# Substitutions in a minibinder against a bacterial DUF1579 protein

The target is a bacterial DUF1579 domain-containing protein.

Target sequence: MHDKMPVASAISINPTEPQIVEAEKLIANLCGRWQGVCRTWFEPGKLADESDITGTMAAVVGGQFLKHQYVGTIQGHPRSGEETWVFNAVTKRWQSAWIDSFHMNGAIMFSQGPALEDGCEVFGRYDVGPGVPPWGWKTVLRLHAPERLVIMALNVSPEGDEALAVETTYRRVAEVGNE

Starting binder sequence: SRDSRKARAFLLARLYDLISFYSRSDDIEITVEQDDDGRLEVRARRLNDDMSDEEFERILRELEDFVDRFNDRADD

The predicted pose of the binder on its target:
């Protein structure tokens, strides 16, 4: 009645490991206020919406998690949403949970995937509707410069076809005195 | 064509987002049906007087524009 542990003489998580250090740096560098443009496609190559968006990113829950909260519009109607991000030190994968007032039909979508040089790429599945096989959603977050952030989302058919579905292009909002 | 079939699939995947989004207020019922030729038809019905004529017609136009886009692809 014993579960076997891995055959290592010691098991530890080394906080100085480069992947962990780089993930902590990315979270710190993402924190702040952002504004930009959100572009939405409902089909490959044909822009459906382009709107202003503002967001905040903050380290939460002991600083281990990044929360991205944003507001904007979609087709002239108010839109808002929230993503929680984390790098899992055991599995060495980024994870995210996404809720949005328009996308994903009100679901909470879990995604996970590898680190990139200046960001991460995560993949999740979501239910489209009754009788429809689950679709995929790939989110690529890239901090291209200290003040320039792009979050791209690709819709992925059950057959594996990918098409850009959402692109948020952010510039950092300079902090000024709030007095 | 192959490109048109892909475009239709992507549009159909987003259809439920649109229906859920526009009907969130409980003031409107949206029905979309697909016929044997694969074309979509949208109907909307106001459920109360809280939604103005202008808002209802705006939502209906946006839904009809989506359906027209889908149907244009179905003709390929």
């Amino acid at each position: 009645m014993h579960d076997k542990m891995p055959v290592a003489s010691a098991i530890s998580i080394n906080p100085t490991e480069p992947q962990i250090v780089e993930a902590e740096k990315l979270i710190a560098n993402l924190c702040g206020r952002w504004q930009g443009v959100c572009r939405t496609w409902f089909e490959p190559g044909k822009l459906a919406d382009e709107s202003d968006i503002t967001g905040t990113m903050a380290a939460v829950v002991g600083g281990q998690f990044l929360k991205h909260q944003y507001v904007g519009t979609i087709q002239g109607h108010p839109r808002s949403g929230e993503e929680t991000w984390v790098f899992n030190a055991v599995t060495k994968r980024w994870q995210s949970a996404w809720i949005d007032s328009f996308h994903m039909n009100g679901a909470i979508m879990f995604s996970q995937g590898p680190a990139l040089e200046d960001g991460c790429e995560v993949f999740g599945r979501y239910d489209v509707g009754p009788g429809v096989p689950p679709w995929g959603w790939k989110t690529v977050l890239r901090l291209h410069a200290p003040e320039r952030l792009v979050i791209m989302a690709l819709n992925v058919s059950p057959e594996g076809d990918e098409a850009l579905a959402v692109e948020t292009t952010y510039r950092r909002v300079a902090e000024v005195g709030n007095e | 064509s192959r490109d048109s079939r892909k475009a239709r699939a992507f549009l159909l995947a987003r259809l439920y987002d649109l229906i859920s989004f526009y009907s969130r207020s409980d003031d409107i019922e949206i029905t979309v049906e697909q016929d044997d030729d694969g074309r979509l038809e949208v109907r909307a019905r106001r459920l109360n007087d809280d939604m103005s004529d202008e808002e209802f017609e705006r939502i209906l136009r946006e839904l009809e524009d989506f359906v027209d886009r889908f149907n244009d692809r179905a003709d390929d």

All structures and binding changes here come from computational prediction, not from laboratory measurement.

## R14F and F21L

Both positions lie in the binder's first helix. R14 rests on the target's F42 and hydrogen-bonds to H103 and the W41 backbone, while F21 packs against the target's I74, H77 and F102.

The variant comes out about level in the prediction, so the starting design remains the baseline. F14 gives up the hydrogen bonds but lies against the target's F42, F102 and H103, and L21 keeps the old partners and adds Q75. New packing may offset the lost polar contacts.

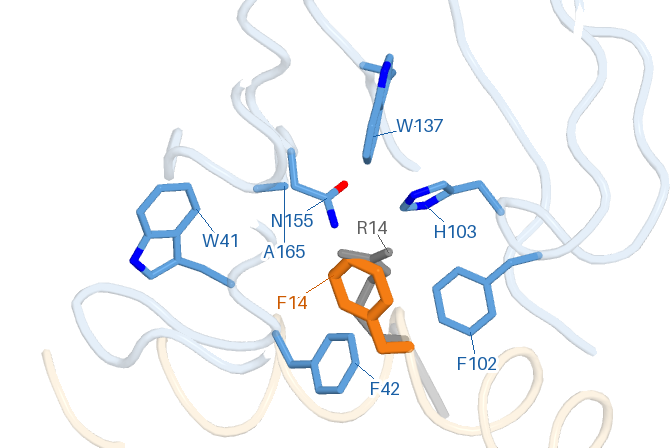
R14F is shown near the target's W41, F42, F102 and H103, with the old side chain gray, the new one orange and target residues blue. Only one of the repeated predictions is pictured each time, with dashes for its possible hydrogen bonds; some don't hold up in repeat predictions, and the text doesn't count them.

## F66L

F66, in the binder's second helix, packs against the target's F42.

Leucine here is expected to hurt and is not kept. It still reaches F42, but elsewhere the binder's D17 loses contact with the target's H103 and M104, and the binder's E62 loses its hydrogen bond to H77. The larger ring may help seat both helices.

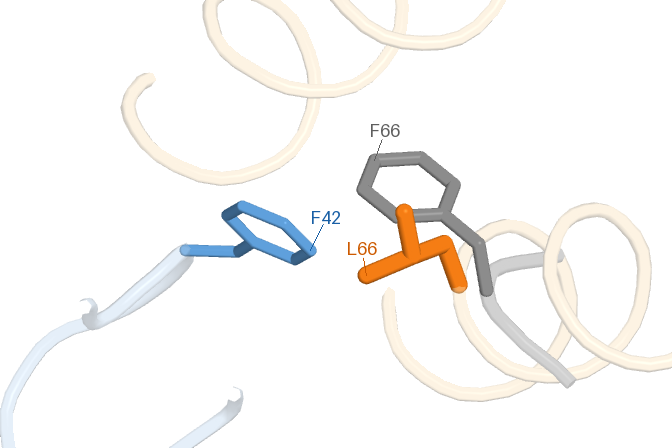
F66L is shown with the target's F42.

## A9E, F21A and E62L

The binder's A9 touches the target's W135, F21 covers the patch around I74 and F102, and E62, in the second helix, hydrogen-bonds to H77.

This variant falls far behind in the prediction and is dropped. The model cannot place it confidently on the target. Stripping the ring from position 21 plausibly costs hydrophobic packing, but the other substitutions could contribute.

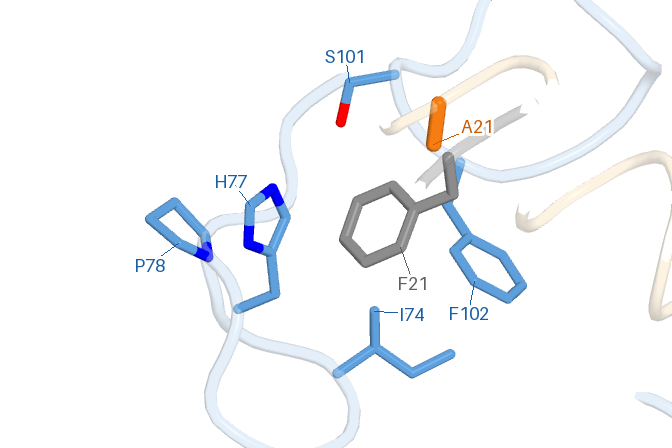
F21A is shown with the target's I74, H77 and F102.

## F10A, Y16H and E62K

In the first helix, F10 nestles among the target's P44, W135, N155, D161 and A163, and Y16 lies along V128, G129 and P130. The binder's E62 bonds to the target's H77.

The combination is computed to be strongly unfavorable, with no reliable bound arrangement, and the baseline stands. Alanine would leave much of the space around F10 empty, a likely cause that this variant does not isolate.

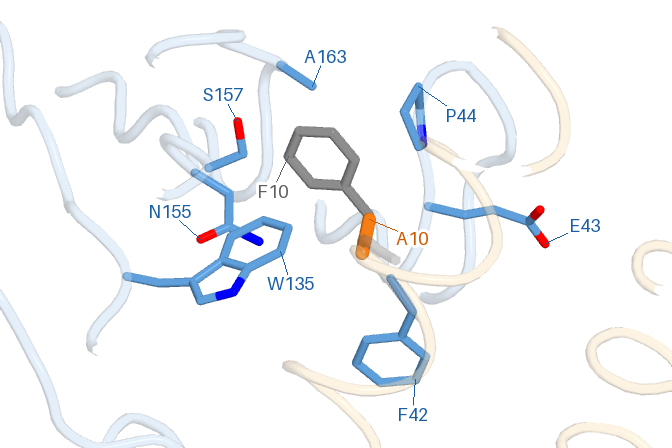
F10A is shown among the target's P44, W135, N155 and A163.

## L11K, A13F and R73K

The binder's L11 packs on the target's F42 and E43 and shares a backbone hydrogen bond with F42. A13 faces the target's V128 and W135, and R73, in the second helix, forms a salt bridge with E43.

These substitutions are expected to hurt badly and are discarded. The predicted placement is too uncertain to read contacts from. A phenylalanine may not fit where alanine sat, or lysine may serve poorly at either of the other positions.

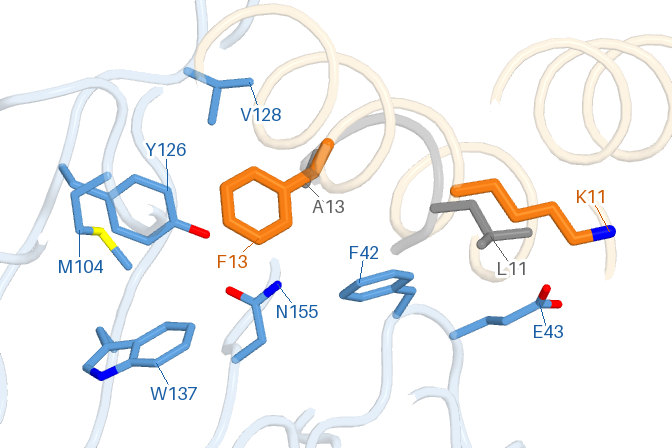
A13F and L11K are shown with the target's F42, E43, Y126 and V128.

## A9V and L18Y

Along the first helix, A9 meets the target's W135, and L18 sits against the target's F42 and F102.

The pair comes out far behind in the prediction, lacks a dependable binding position and is set aside. Tyrosine may crowd the phenylalanines and bring a hydroxyl into a nonpolar spot. Valine, branched close to the backbone, also suits a helix less well than alanine.

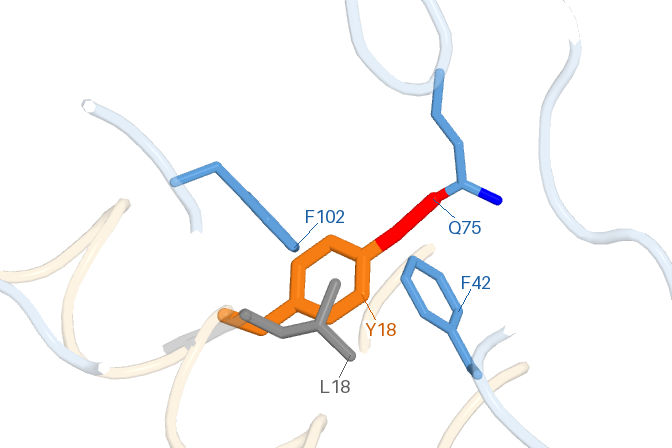
L18Y is shown with the target's F42, Q75 and F102.

## R14Y

The binder's R14 lies on the target's F42 while hydrogen-bonding to H103 and the backbone of W41.

Tyrosine is computed to be favorable, and this variant becomes the baseline. Y14 packs against the target's F42, F102, H103 and A165 and still hydrogen-bonds to H103. It seems to combine aromatic packing with a polar bond that phenylalanine could not supply, although the earlier phenylalanine variant also carried F21L.

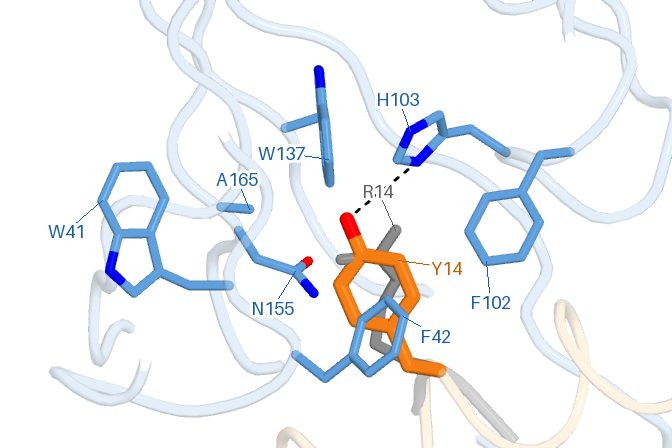
R14Y is shown with the target's W41, F42, F102, H103 and A165.

## F10H, Y16L and E62N

The binder's F10 occupies the site by the target's P44 and W135. Y16 now lies along the target's V128, G129 and V132, and E62 bonds to the target's H77.

The variant is expected to hurt considerably, so the baseline holds. H10 keeps only the target's W135 and N155, L16 grazes V128, and N62 turns to Q75. The smaller, more polar histidine probably fills the F10 site poorly, though the blame cannot be divided.

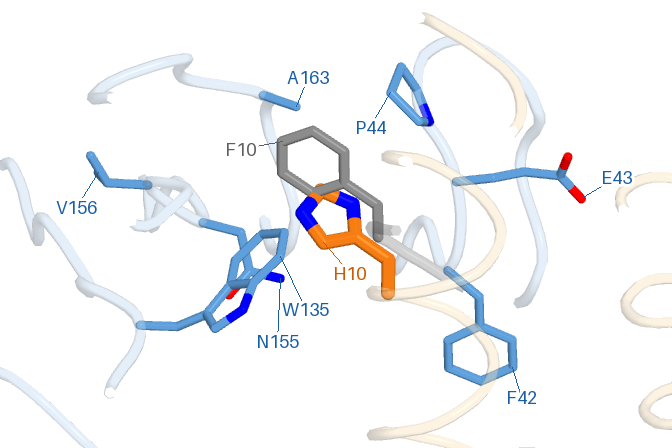
F10H is shown with the target's P44, W135, N155 and A163.

## F10Y, F21M and E62T

The binder's F10 sits between the target's P44 and W135, F21 spans the target's I74, H77, S101 and F102, and E62 hydrogen-bonds to H77.

This set comes out behind in the prediction and is not adopted. Y10 retains most of its packing and adds hydrogen bonds to the target backbone at N155 and D161. However, M21 loses the target's I74 and S101, and T62 only brushes Q75. Those losses may outweigh the new bonds.

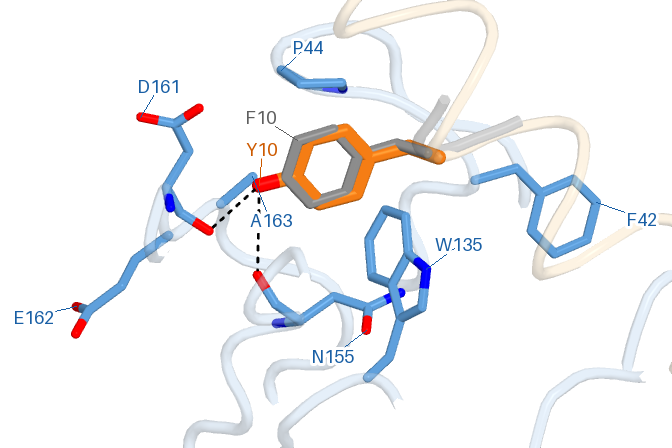
F10Y is shown with the target's P44, W135, N155 and D161.

## A9K and Y16G

The binder's A9 contacts the target's W135, and Y16 runs along the target's loop at V128, G129 and V132.

Together the substitutions are expected to help, and both enter the baseline. K9 stays against W135 and forms a salt bridge with the target's E159, while G16 makes only glancing contact with N105. The charge pair is a plausible source of the gain, and the glutamate tried earlier at position 9 may have been repelled there. The Y16 ring appears dispensable.

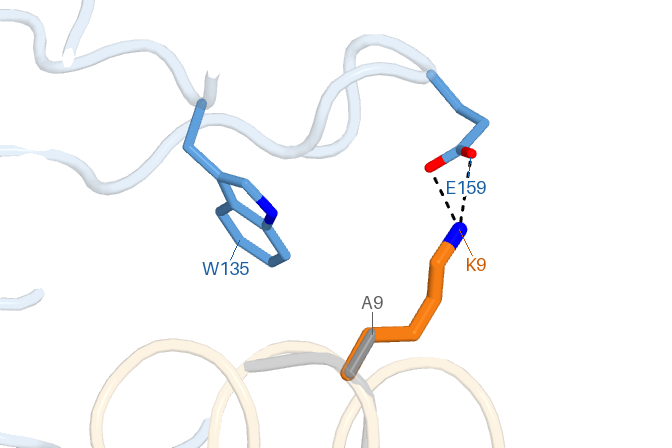
A9K is shown with the target's W135 and E159.

## F21L, R24Q and R73S

The binder's F21 covers the target's I74, H77, S101 and F102. R24, in a binder loop, hydrogen-bonds to the target's S101 backbone, and R73 pairs with E43.

The result is computed to be highly unfavorable and is not carried forward. L21 loses S101, Q24 scarcely reaches it, and S73 has no consistent partner. The binder's F66 also leaves the target's F42. Since F21L appeared in a neutral variant, a loosened second helix is a reasonable, unproven explanation.

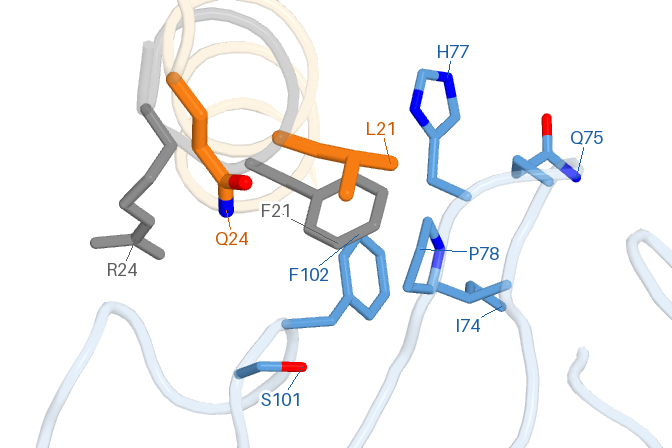
F21L and R24Q are shown with the target's I74, H77, S101 and F102.

## L11M, R58K and R73Y

The binder's L11 packs on the target's F42 and E43. In the second helix, R58 engages the target's H77 and Q75 backbone, and R73 makes its salt bridge to E43.

This variant comes out ahead in the prediction and takes over as the baseline. M11 packs on E43, K58 keeps only the Q75 bond, and Y73 both packs against E43 and hydrogen-bonds to it. The binder's F10 also gains the target's E162. The contacts do not clearly explain the gain, but position 73 apparently needs no positive charge.

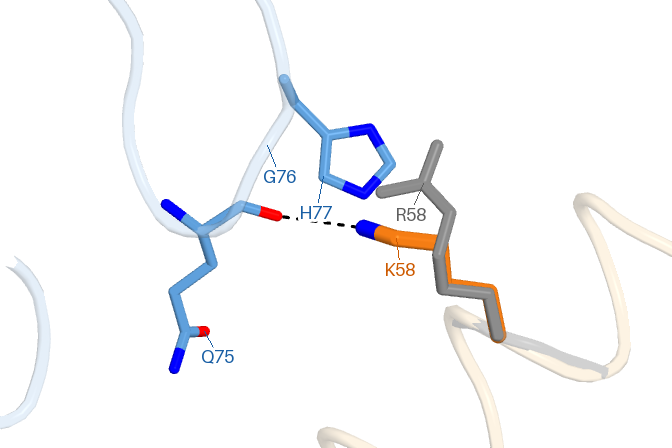
R58K is shown with the target's Q75, G76 and H77.

## F10T

The binder's F10 now contacts the target's P44, W135, N155, D161, E162 and A163.

Threonine is computed to be unfavorable, and phenylalanine stays. T10 merely skims the surrounding target residues. Because this substitution is made alone, it is the clearest evidence that the site favors a large ring, in line with the alanine and histidine variants.

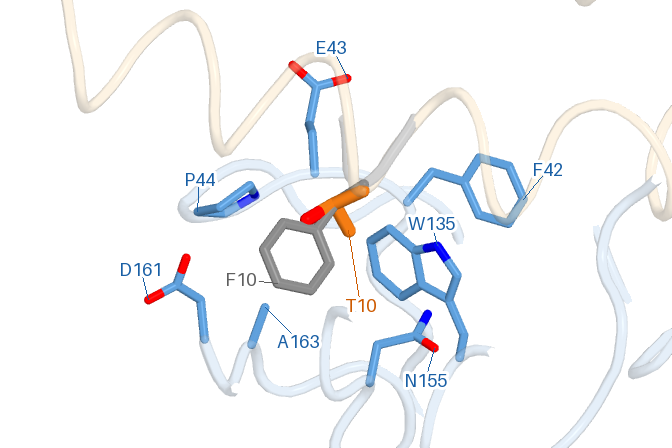
F10T is shown with the target's P44, W135, N155 and A163.

## K6G, F21H and R69M

K6, early in the binder's first helix, touches the target's D161, and F21 covers the I74 and F102 patch. In the second helix, R69 forms a salt bridge with the target's E43 and packs on K46.

The variant lands far behind in the prediction and is dropped, having no convincing placement on the target. Each substitution could matter: glycine removes a positive charge beside an acid, histidine makes a hydrophobic contact more polar, and methionine cannot form a salt bridge.

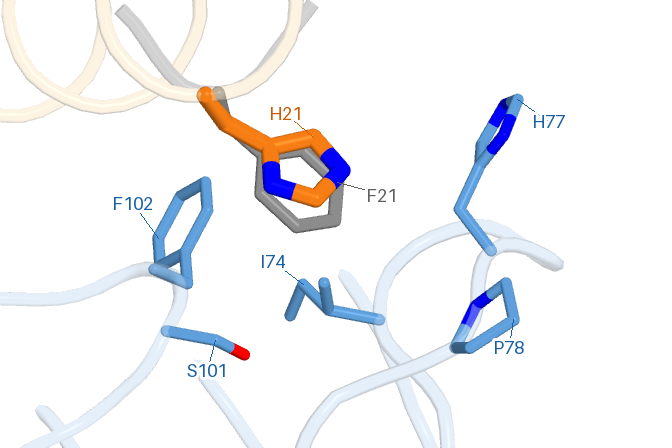
F21H, overlaid on the earlier design's pose, is shown with the target's I74, H77 and F102.

## K6R, R24A and K58E

The binder's K6 rests against the target's D161, R24 only brushes P78 and S101, and K58 hydrogen-bonds to the target's Q75 backbone.

These substitutions are computed to be favorable, and all join the baseline. R6 forms a salt bridge with the target's D161, bonds to the E162 backbone and packs on P44. A24 makes no lasting contact, and E58 only grazes Q75 and H77. Arginine's reach and broad hydrogen-bonding group probably explain the gain, though R6 is not tested alone.

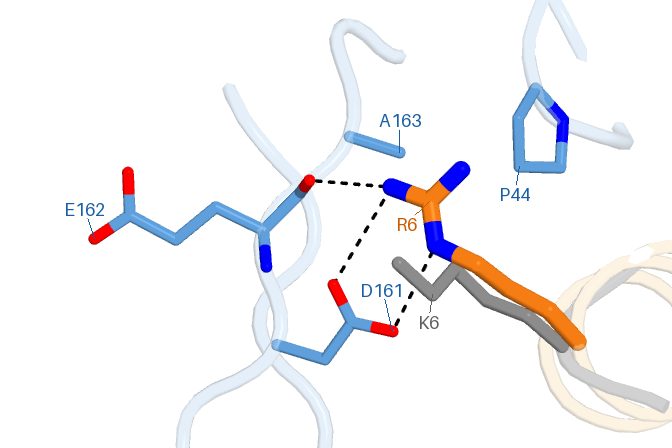
K6R is shown with the target's P44, D161 and E162.

## L18R

The binder's L18 lies against the target's F42 and F102.

Arginine is expected to hurt severely, so leucine is retained. The model no longer settles on a trustworthy complex. The likely reason is that a long, charged side chain is costly to bury in this snug, nonpolar site.

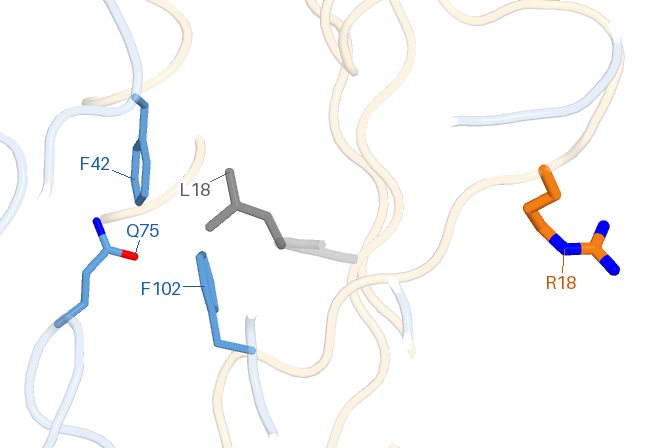
L18R, overlaid on the earlier design's pose, is shown with the target's F42, Q75 and F102.

## A7N, Y14L and L18M

In the first helix, A7 lightly touches the target's E43 and P44. Y14 and L18 both pack on the target's F42 and F102, and Y14 also bonds to H103.

The variant comes out behind in the prediction, leaving the baseline unchanged. N7 packs on the target's P44, but L14 loses H103 and M18 loses F102. The binder's D17 also gives up its hydrogen bonds to N105. Weaker contact with this central target loop probably outweighs small gains elsewhere.

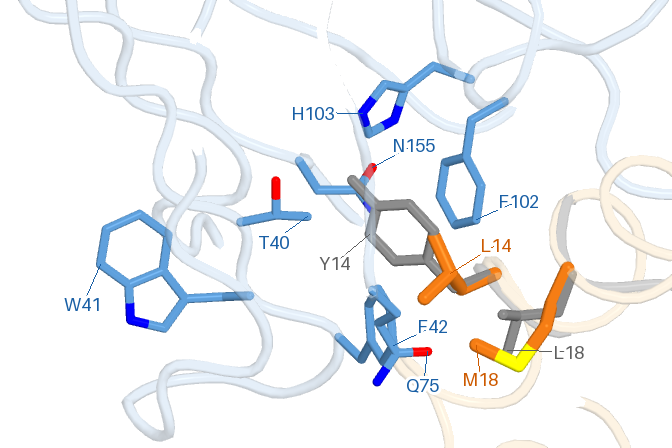
Y14L and L18M are shown with the target's F42, F102 and H103.

## A13V and R69M

The binder's A13 sits against the target's W135. R69 pairs with the target's E43 and packs on K46, despite that residue's like charge.

This pair is computed to be strongly unfavorable and is not kept. V13 adds contacts with the target's Y126 and V128, while M69 keeps K46 but loses the salt bridge. The binder's F10, Y22 and E62 also lose contacts. Valine may wedge the helix out of place, or the missing salt bridge may be responsible.

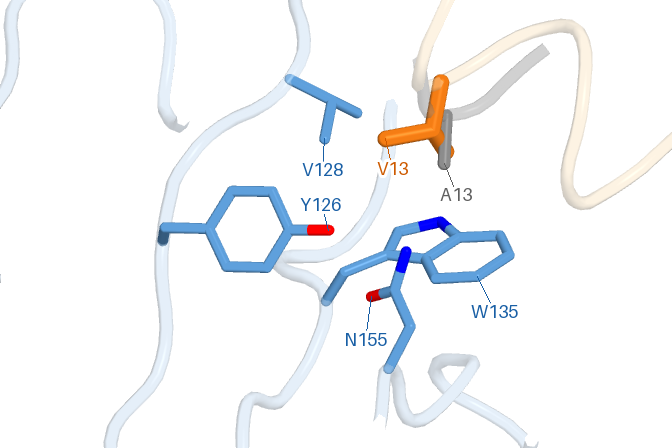
A13V is shown with the target's Y126, V128 and W135.

## The resulting design

The best design overall carries K6R, A9K, L11M, R14Y, Y16G, R24A, R58E (by way of lysine) and R73Y. It comes out far ahead of the start in the prediction, with a confidently modelled interface.

Final binder sequence: SRDSRRARKFMLAYLGDLISFYSASDDIEITVEQDDDGRLEVRARRLNDDMSDEEFEEILRELEDFVDRFNDYADD

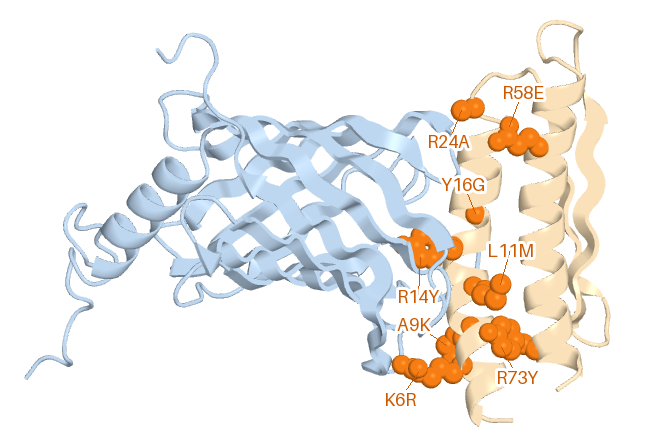
The final complex is shown with the target pale blue, the binder pale orange and side chains that differ from the start as orange spheres.

## What this target wants from a binder

The predictions favor a first helix that presents a hydrophobic face. Binder position 10 suits phenylalanine, between the target's P44 and W135. Position 14 suits tyrosine, which packs on the target's F42 and F102 while bonding to H103, and position 18 suits leucine against the same phenylalanines. The binder's F66 supports this cluster from the second helix. Single substitutions back each of these choices, whereas the case for F21 and a small A13 rests on combined ones.

Around that core, the predictions favor complementary polar groups, also judged from combined substitutions. The binder's R6 and K9 meet the target's acidic D161 and E159, and its R69 and Y73 hold the target's E43. The binder's D17 and Y22 bond to the target's M104–N105 backbone and Q75 respectively, but neither was varied. Binder positions 16, 24 and 58 seem to need little target contact.

The predictions argue against shrinking F10 or F66 and against putting a charge at position 18. More tentatively, they discourage bulk at position 13, small or polar side chains at position 21, and loss of the contacts with the target's E43.